# Designing a nanobody against KhpA

An arginine juts from a helix of KhpA, an RNA-binding protein from Lentisphaerota, at a site that also takes in strands and loops. The binder is a nanobody, with three variable loops, CDR1 to CDR3. All structures and binding effects here are computed predictions, not measurements.

Target: MQMFGKKDSSSAPAAAKSIDKKTPAGSADLENFVDYVVRALVDQPDAVRVEIEKLENSTLIKINCAKEDMGKVIGKNGKTIMAIRSLVSGAGGRLGQKFSVEVVE

Starting nanobody: QVQLQESGGGLVQAGGSLRLSCAVSGITPSKYAMYWYRQAPGKQRELVAIILSSGSTWYADSAKGRFTISRDNTKNTVYLQMDNLKPEDTAVYYCNAVAGADEYWGQGTQVTVSS

In silico complex, binder last:
């Protein structure tokens, strides 16, 4: 009798599903939050890139997406980007850190 | 310290034009996105135009084809050229920037468009 496991030699990345509640949220968590929200807003989520740029006294979270989706991230009368900015700034304040959010090309 | 100072508002007849200016000090405006908002009496503030640090622009539907945002880096000034003005454009216009983690606003300049 031959036991036959289906194996490939890939080193697929482990799913990072659990959230460690003991560790306070940090800048990576805010980057991931912005990434999650923006991908949920757009038609081409695979084109979304969120990057962090460290500045002298703050951290800038940069949102890049397909040009066709920029209006979706900005939202009617800018309300969506203003909401994202407010949440990130508020969360950053609780971390004792300054964060900003910008849409870039 | 960062300061934004709007100017160029005033009274204009429908169909006319105005150019608003936002003088920027304390930051280099070409390194940041710059925003124009407006607020009419009794209404919520609304975004009108953005110029990104790259120079790319975005306009609200109400402004497309009539308004042009631009920047003069030698003067550290951001402009909003408003053409074919309508009474619905009557509002206080605000310049805005986010630099670092701080949000900056000017005091606003009144634009009044008479029919």

Numbering runs sequentially along each chain, not by an antibody scheme. Mutations are always in the binder, and each mutant is built on the running best and compared with it.

## Y35K, L52I, S56H

What comes of a lysine in CDR1 and two changes in CDR2?

Result: The mutant ranks worse. Neither it nor the starting design settles into a reliable pose, so contacts cannot say why.

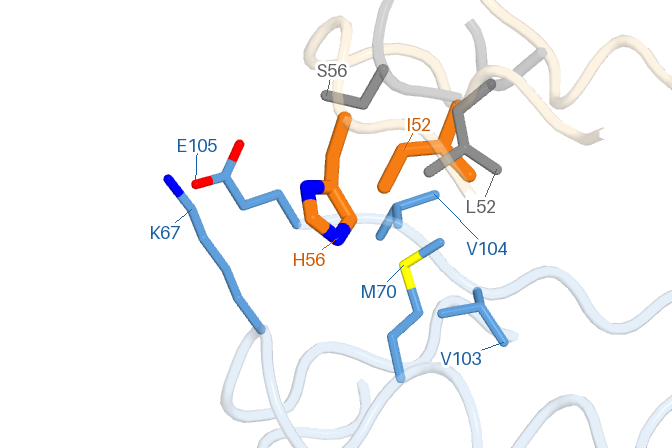
L52I and S56H near target M70, V103 and E105, with old side chains gray, new ones orange and target residues blue. In every panel, a dashed line is a polar contact in that particular model; some don't hold up in repeat predictions, and the text doesn't count them.

## W58F, A101G

How do smaller residues fare in CDR2 and CDR3?

Result: Computed binding goes up, making this the running best. A credible pose appears, with binder F58 against the target's helical M70, G71 and I74, and the binder's G101 backbone hydrogen-bonding to target S100. Either trimming may help the surfaces meet.

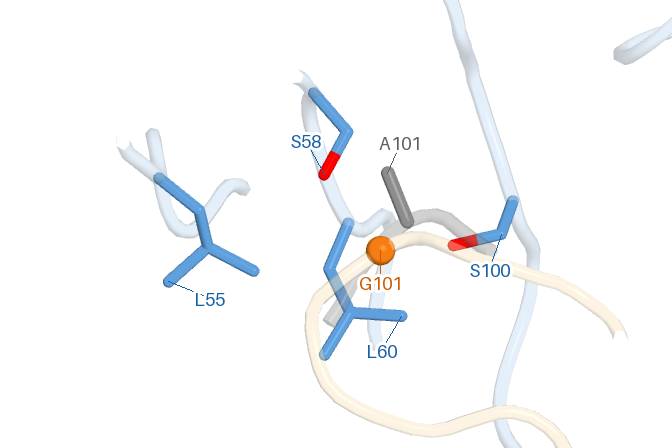
A101G near target S58, L60 and S100, with the two models superimposed.

## K31S, V98Q

What happens with serine in CDR1 and glutamine in CDR3?

Result: This ranks better and is carried forward. Binder V98 lay against target E102; glutamine instead reaches target R85 and S100 and hydrogen-bonds to the backbone of target V101, plausibly suiting this polar strand. Binder S31 only grazes target E102, which K31 did not steadily contact.

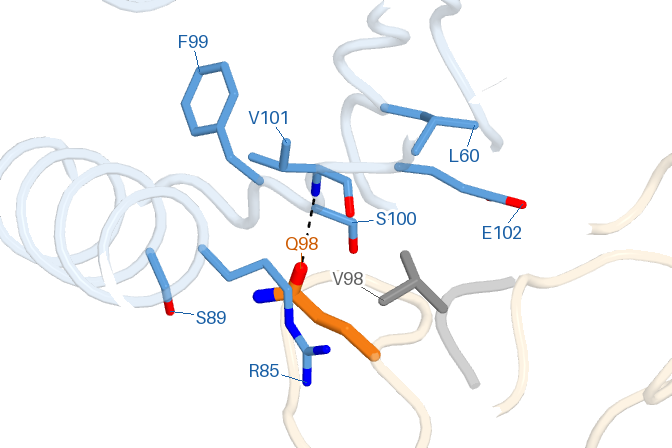
V98Q among target R85, S100, V101 and E102.

## N96Y, G101K

What follows from two larger CDR3 side chains?

Result: Computed binding drops sharply. No dependable pose remains. Binder N96 had hydrogen-bonded to target R85, and the binder's G101 backbone to target S89 and S100. Crowding, or a lysine near target K98, may be responsible.

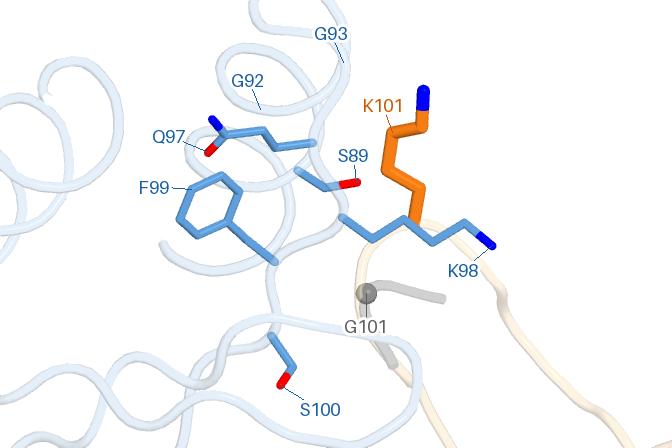
G101K near target S89, K98 and S100.

## Y32H, S56K, G101S

How does one change in each CDR play out?

Result: The mutant ranks far worse. Its pose is uncertain, and no single cause stands out. Previously, binder Y32 brushed target E102, binder S56 hydrogen-bonded to target E105, and binder G101 made its backbone bonds.

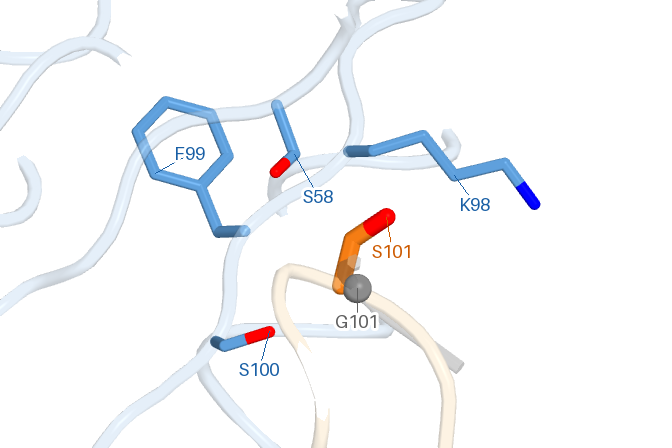
G101S near target K98, F99 and S100, with the two models superimposed.

## E103D

Does the length of a CDR3 acid matter?

Result: Computed binding rises, and D103 is kept. Both acids form a salt bridge with target R85. The shorter, less flexible aspartate may hold it more economically, though the contacts show no difference.

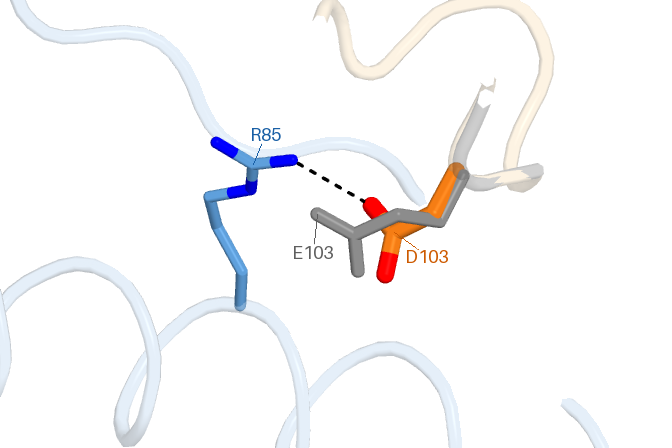
E103D beside target R85.

## Y32R, G101S, D103E

What if arginine enters CDR1 alongside two CDR3 changes?

Result: The ranking is far worse. The model no longer places the binder reliably, so the bridge from binder position 103 to target R85 is in doubt. G101S features in both large drops involving position 32, but is never tested alone.

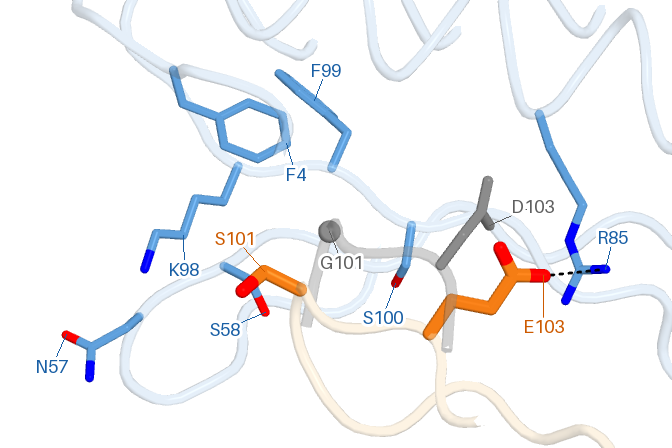
G101S and D103E near target R85, K98 and S100.

## L52F, Q98A, G101V

What do three nonpolar replacements do?

Result: Up goes computed binding, giving a new running best. Binder F52 covers target M70, V103 and E105 as leucine did, perhaps more fully. Binder A98 exchanges glutamine's contacts for a backbone bond to target S100 and packing on target E102. Binder V101 gives up glycine's backbone bonds and leans on target K98.

The pose moves: binder Y32 gains target E53 and L60, while salt bridges to target K98 and R85 disappear. Those bridges are evidently dispensable in this arrangement.

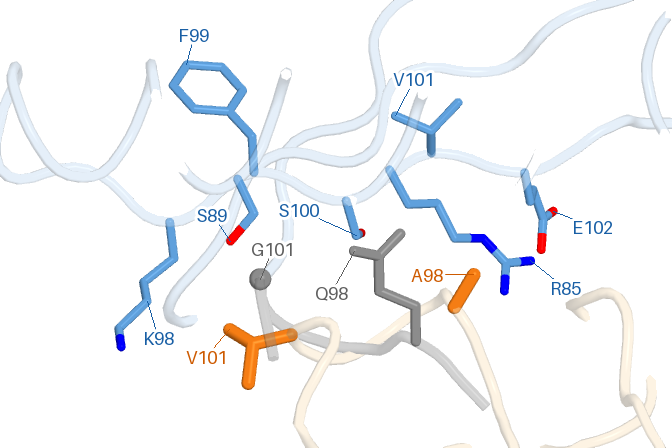
Q98A and G101V near target R85, K98, S100 and E102.

## A98Q, A99V

What happens when neighboring CDR3 alanines grow?

Result: Computed binding falls steeply. Binder Q98 hydrogen-bonds to target R85, S100 and V101, but binder V99 loses alanine's light touch on target L55, S58 and S100. The pose shifts, costing binder Y32 its contacts and binder A33 its backbone bond to target E102. The new bonds apparently do not compensate.

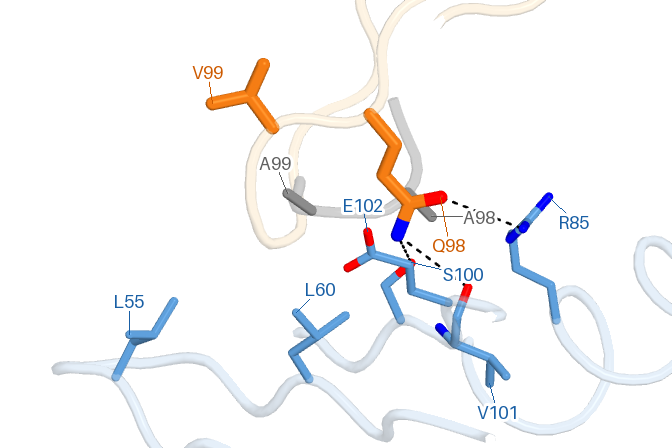
A98Q and A99V near target L55, R85, S100 and V101.

## S54H, A98L

How do histidine in CDR2 and leucine in CDR3 fare?

Result: This pair ranks much worse. No trustworthy pose emerges. Binder S54 had hydrogen-bonded to target E105, and binder A98 sat against target E102; either larger replacement could disrupt that close approach.

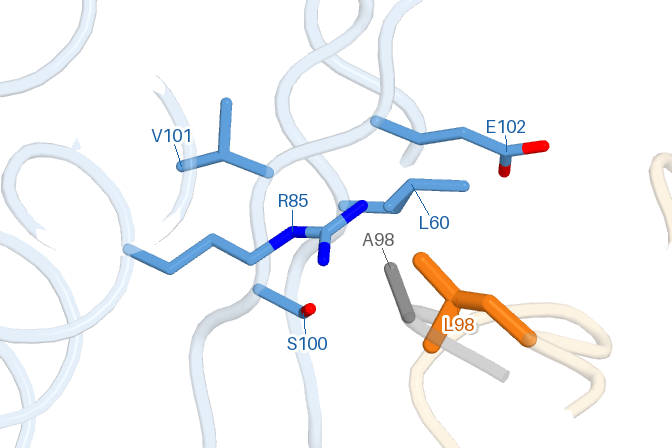
A98L near target R85, S100 and E102.

## M34I, A98Q, V101G

What if two earlier CDR3 residues return, with isoleucine in CDR1?

Result: Computed binding goes down. Binder Q98 regains target R85 and V101, and binder G101 trades packing on target K98 for backbone bonds to target S89 and F99. Binder position 34 makes no lasting contact either way. The shifted pose separates binder Y32 from target E53 and L60, which may offset the gains.

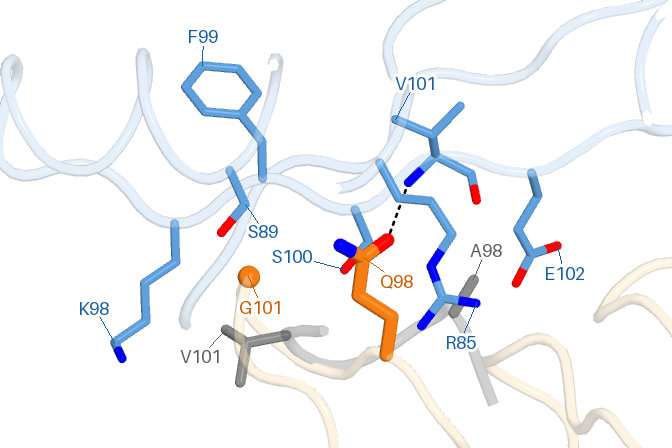
A98Q and V101G near target R85, S89, F99 and V101.

## M34I, A99V

How do these two behave together, with A98 in place?

Result: The mutant ranks far below the running best. Neither new residue holds on to the target. Binder Y32 loses target E53 and L60, and binder F52 loses target E105. A99V now features in two large drops, suggesting that branching beside the backbone fits poorly here.

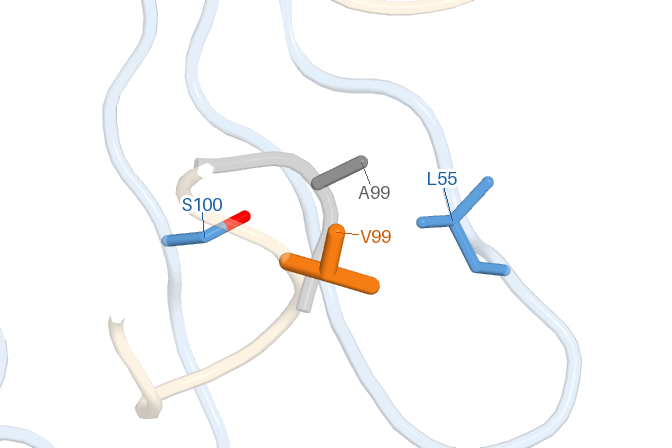
A99V near target L55 and S100.

## Y32T, S56H

What comes of removing a ring from CDR1 and adding one to CDR2?

Result: Computed binding goes down heavily. Binder Y32 hydrogen-bonded to target E53 and packed against target L55, L60 and E102; threonine manages only a bond to E102. Binder H56 keeps serine's bond to target E105, though binder S54 loses its own. Lost aromatic coverage is a likely contributor.

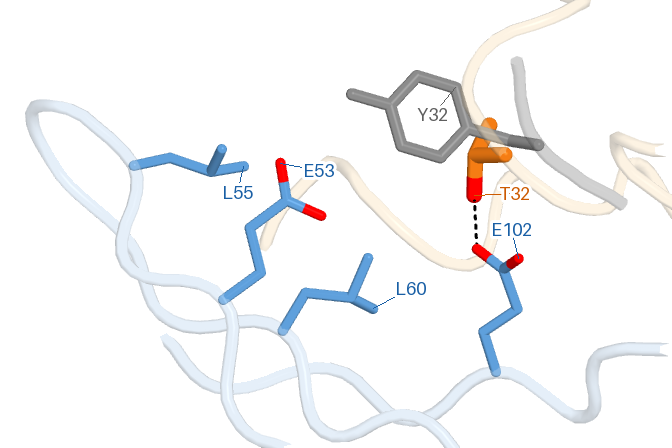
Y32T near target E53, L55, L60 and E102.

## A99Y, V101D

How does CDR3 respond to an aromatic ring and an acid?

Result: The mutant ranks better and becomes the running best. Where alanine made only glancing contact, binder Y99 hydrogen-bonds to target S58 and rests against target L60, K98 and S100. Binder D101 replaces valine's packing on target K98 with hydrogen bonds to target S89.

In the altered pose, binder framework residues Y37 and L47 bond to target N77, and binder F52 reaches target I74. Binder Y32 leaves target L60, which the new ring may cover in its stead.

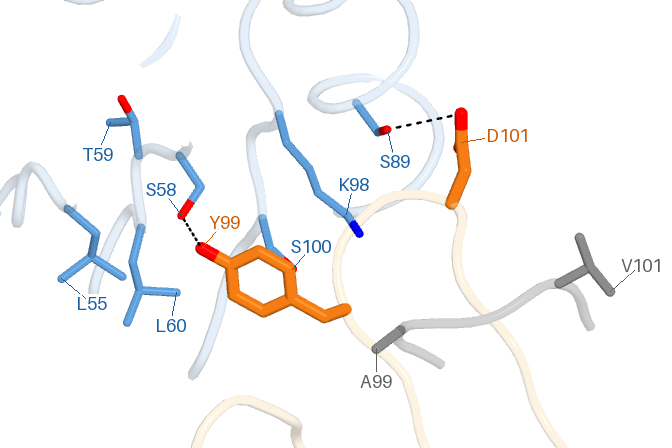
A99Y and V101D near target S58, L60, S89 and K98, with the two models superimposed.

## S56T, Y99H

What do an added methyl in CDR2 and a smaller CDR3 ring do?

Result: Computed binding goes up, and both mutations stay. Binder T56, like serine, lies against target V104 and E105 and bonds to the latter's backbone. Binder H99 retains target S58 and S100 but releases L60 and K98, while binder A33 gains packing on target E102. These contacts do not clearly explain the gain.

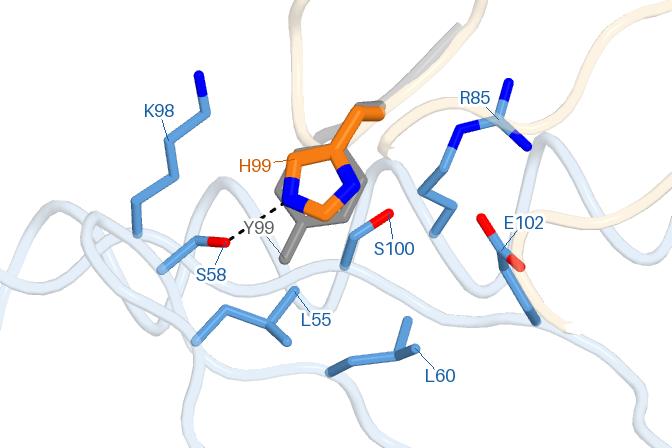
Y99H near target S58, L60, K98 and S100.

## F52L, T56L

What follows from two leucines in CDR2?

Result: The design ranks far worse. Its placement becomes unreliable. Binder F52 had spanned target I74, E102 and V103, and leucine at binder position 56 has no hydroxyl to offer target E105. Leucine at 52 supported earlier poses, so it may not be the sole cause.

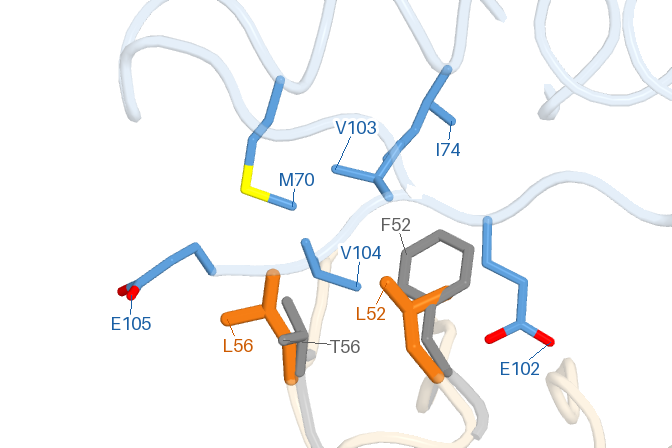
F52L and T56L near target I74, V103 and E105, with the two models superimposed.

## What this target wants

The best design is the S56T, Y99H mutant. It ranks far better than the start, has a confidently predicted interface, and carries K31S, L52F, S56T, W58F, V98A, A99H, A101D and E103D.

Final nanobody: QVQLQESGGGLVQAGGSLRLSCAVSGITPSSYAMYWYRQAPGKQRELVAIIFSSGTTFYADSAKGRFTISRDNTKNTVYLQMDNLKPEDTAVYYCNAAHGDDDYWGQGTQVTVSS

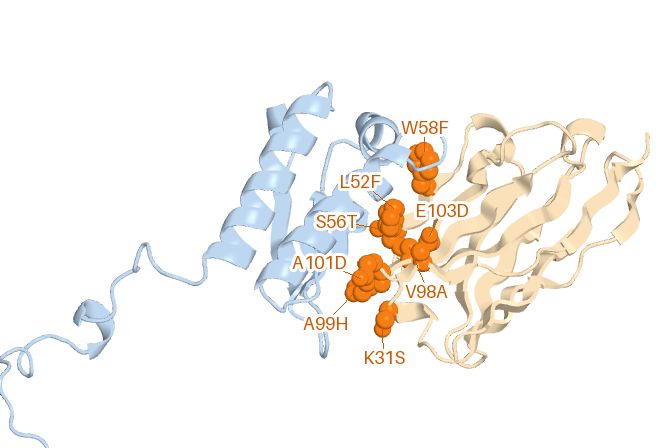
The final complex, with the target pale blue, the binder pale orange and side chains that differ from the start as orange spheres.

The predictions favor nonpolar residues over the target's M70, G71, I74 and V103: phenylalanines at binder positions 52 and 58, supported by I50. Near target E102 and E105, they favor small residues that hydrogen-bond, namely binder A33 through its backbone, S53 and T56.

In CDR3, they favor a ring that can hydrogen-bond to target S58 at binder position 99, then binder G100 with its backbone bonding to target R85 and S100. Binder D101 meets target S89 through its backbone, and binder D102 pairs with target K98. Binder Y35 also engages target R85, while binder Y37 and L47 hold target N77.

The predictions disfavor valine at binder position 99, lysine or serine at 101, and histidine, lysine or leucine at 56. Each was tried only alongside other mutations, so these are cautions rather than rules.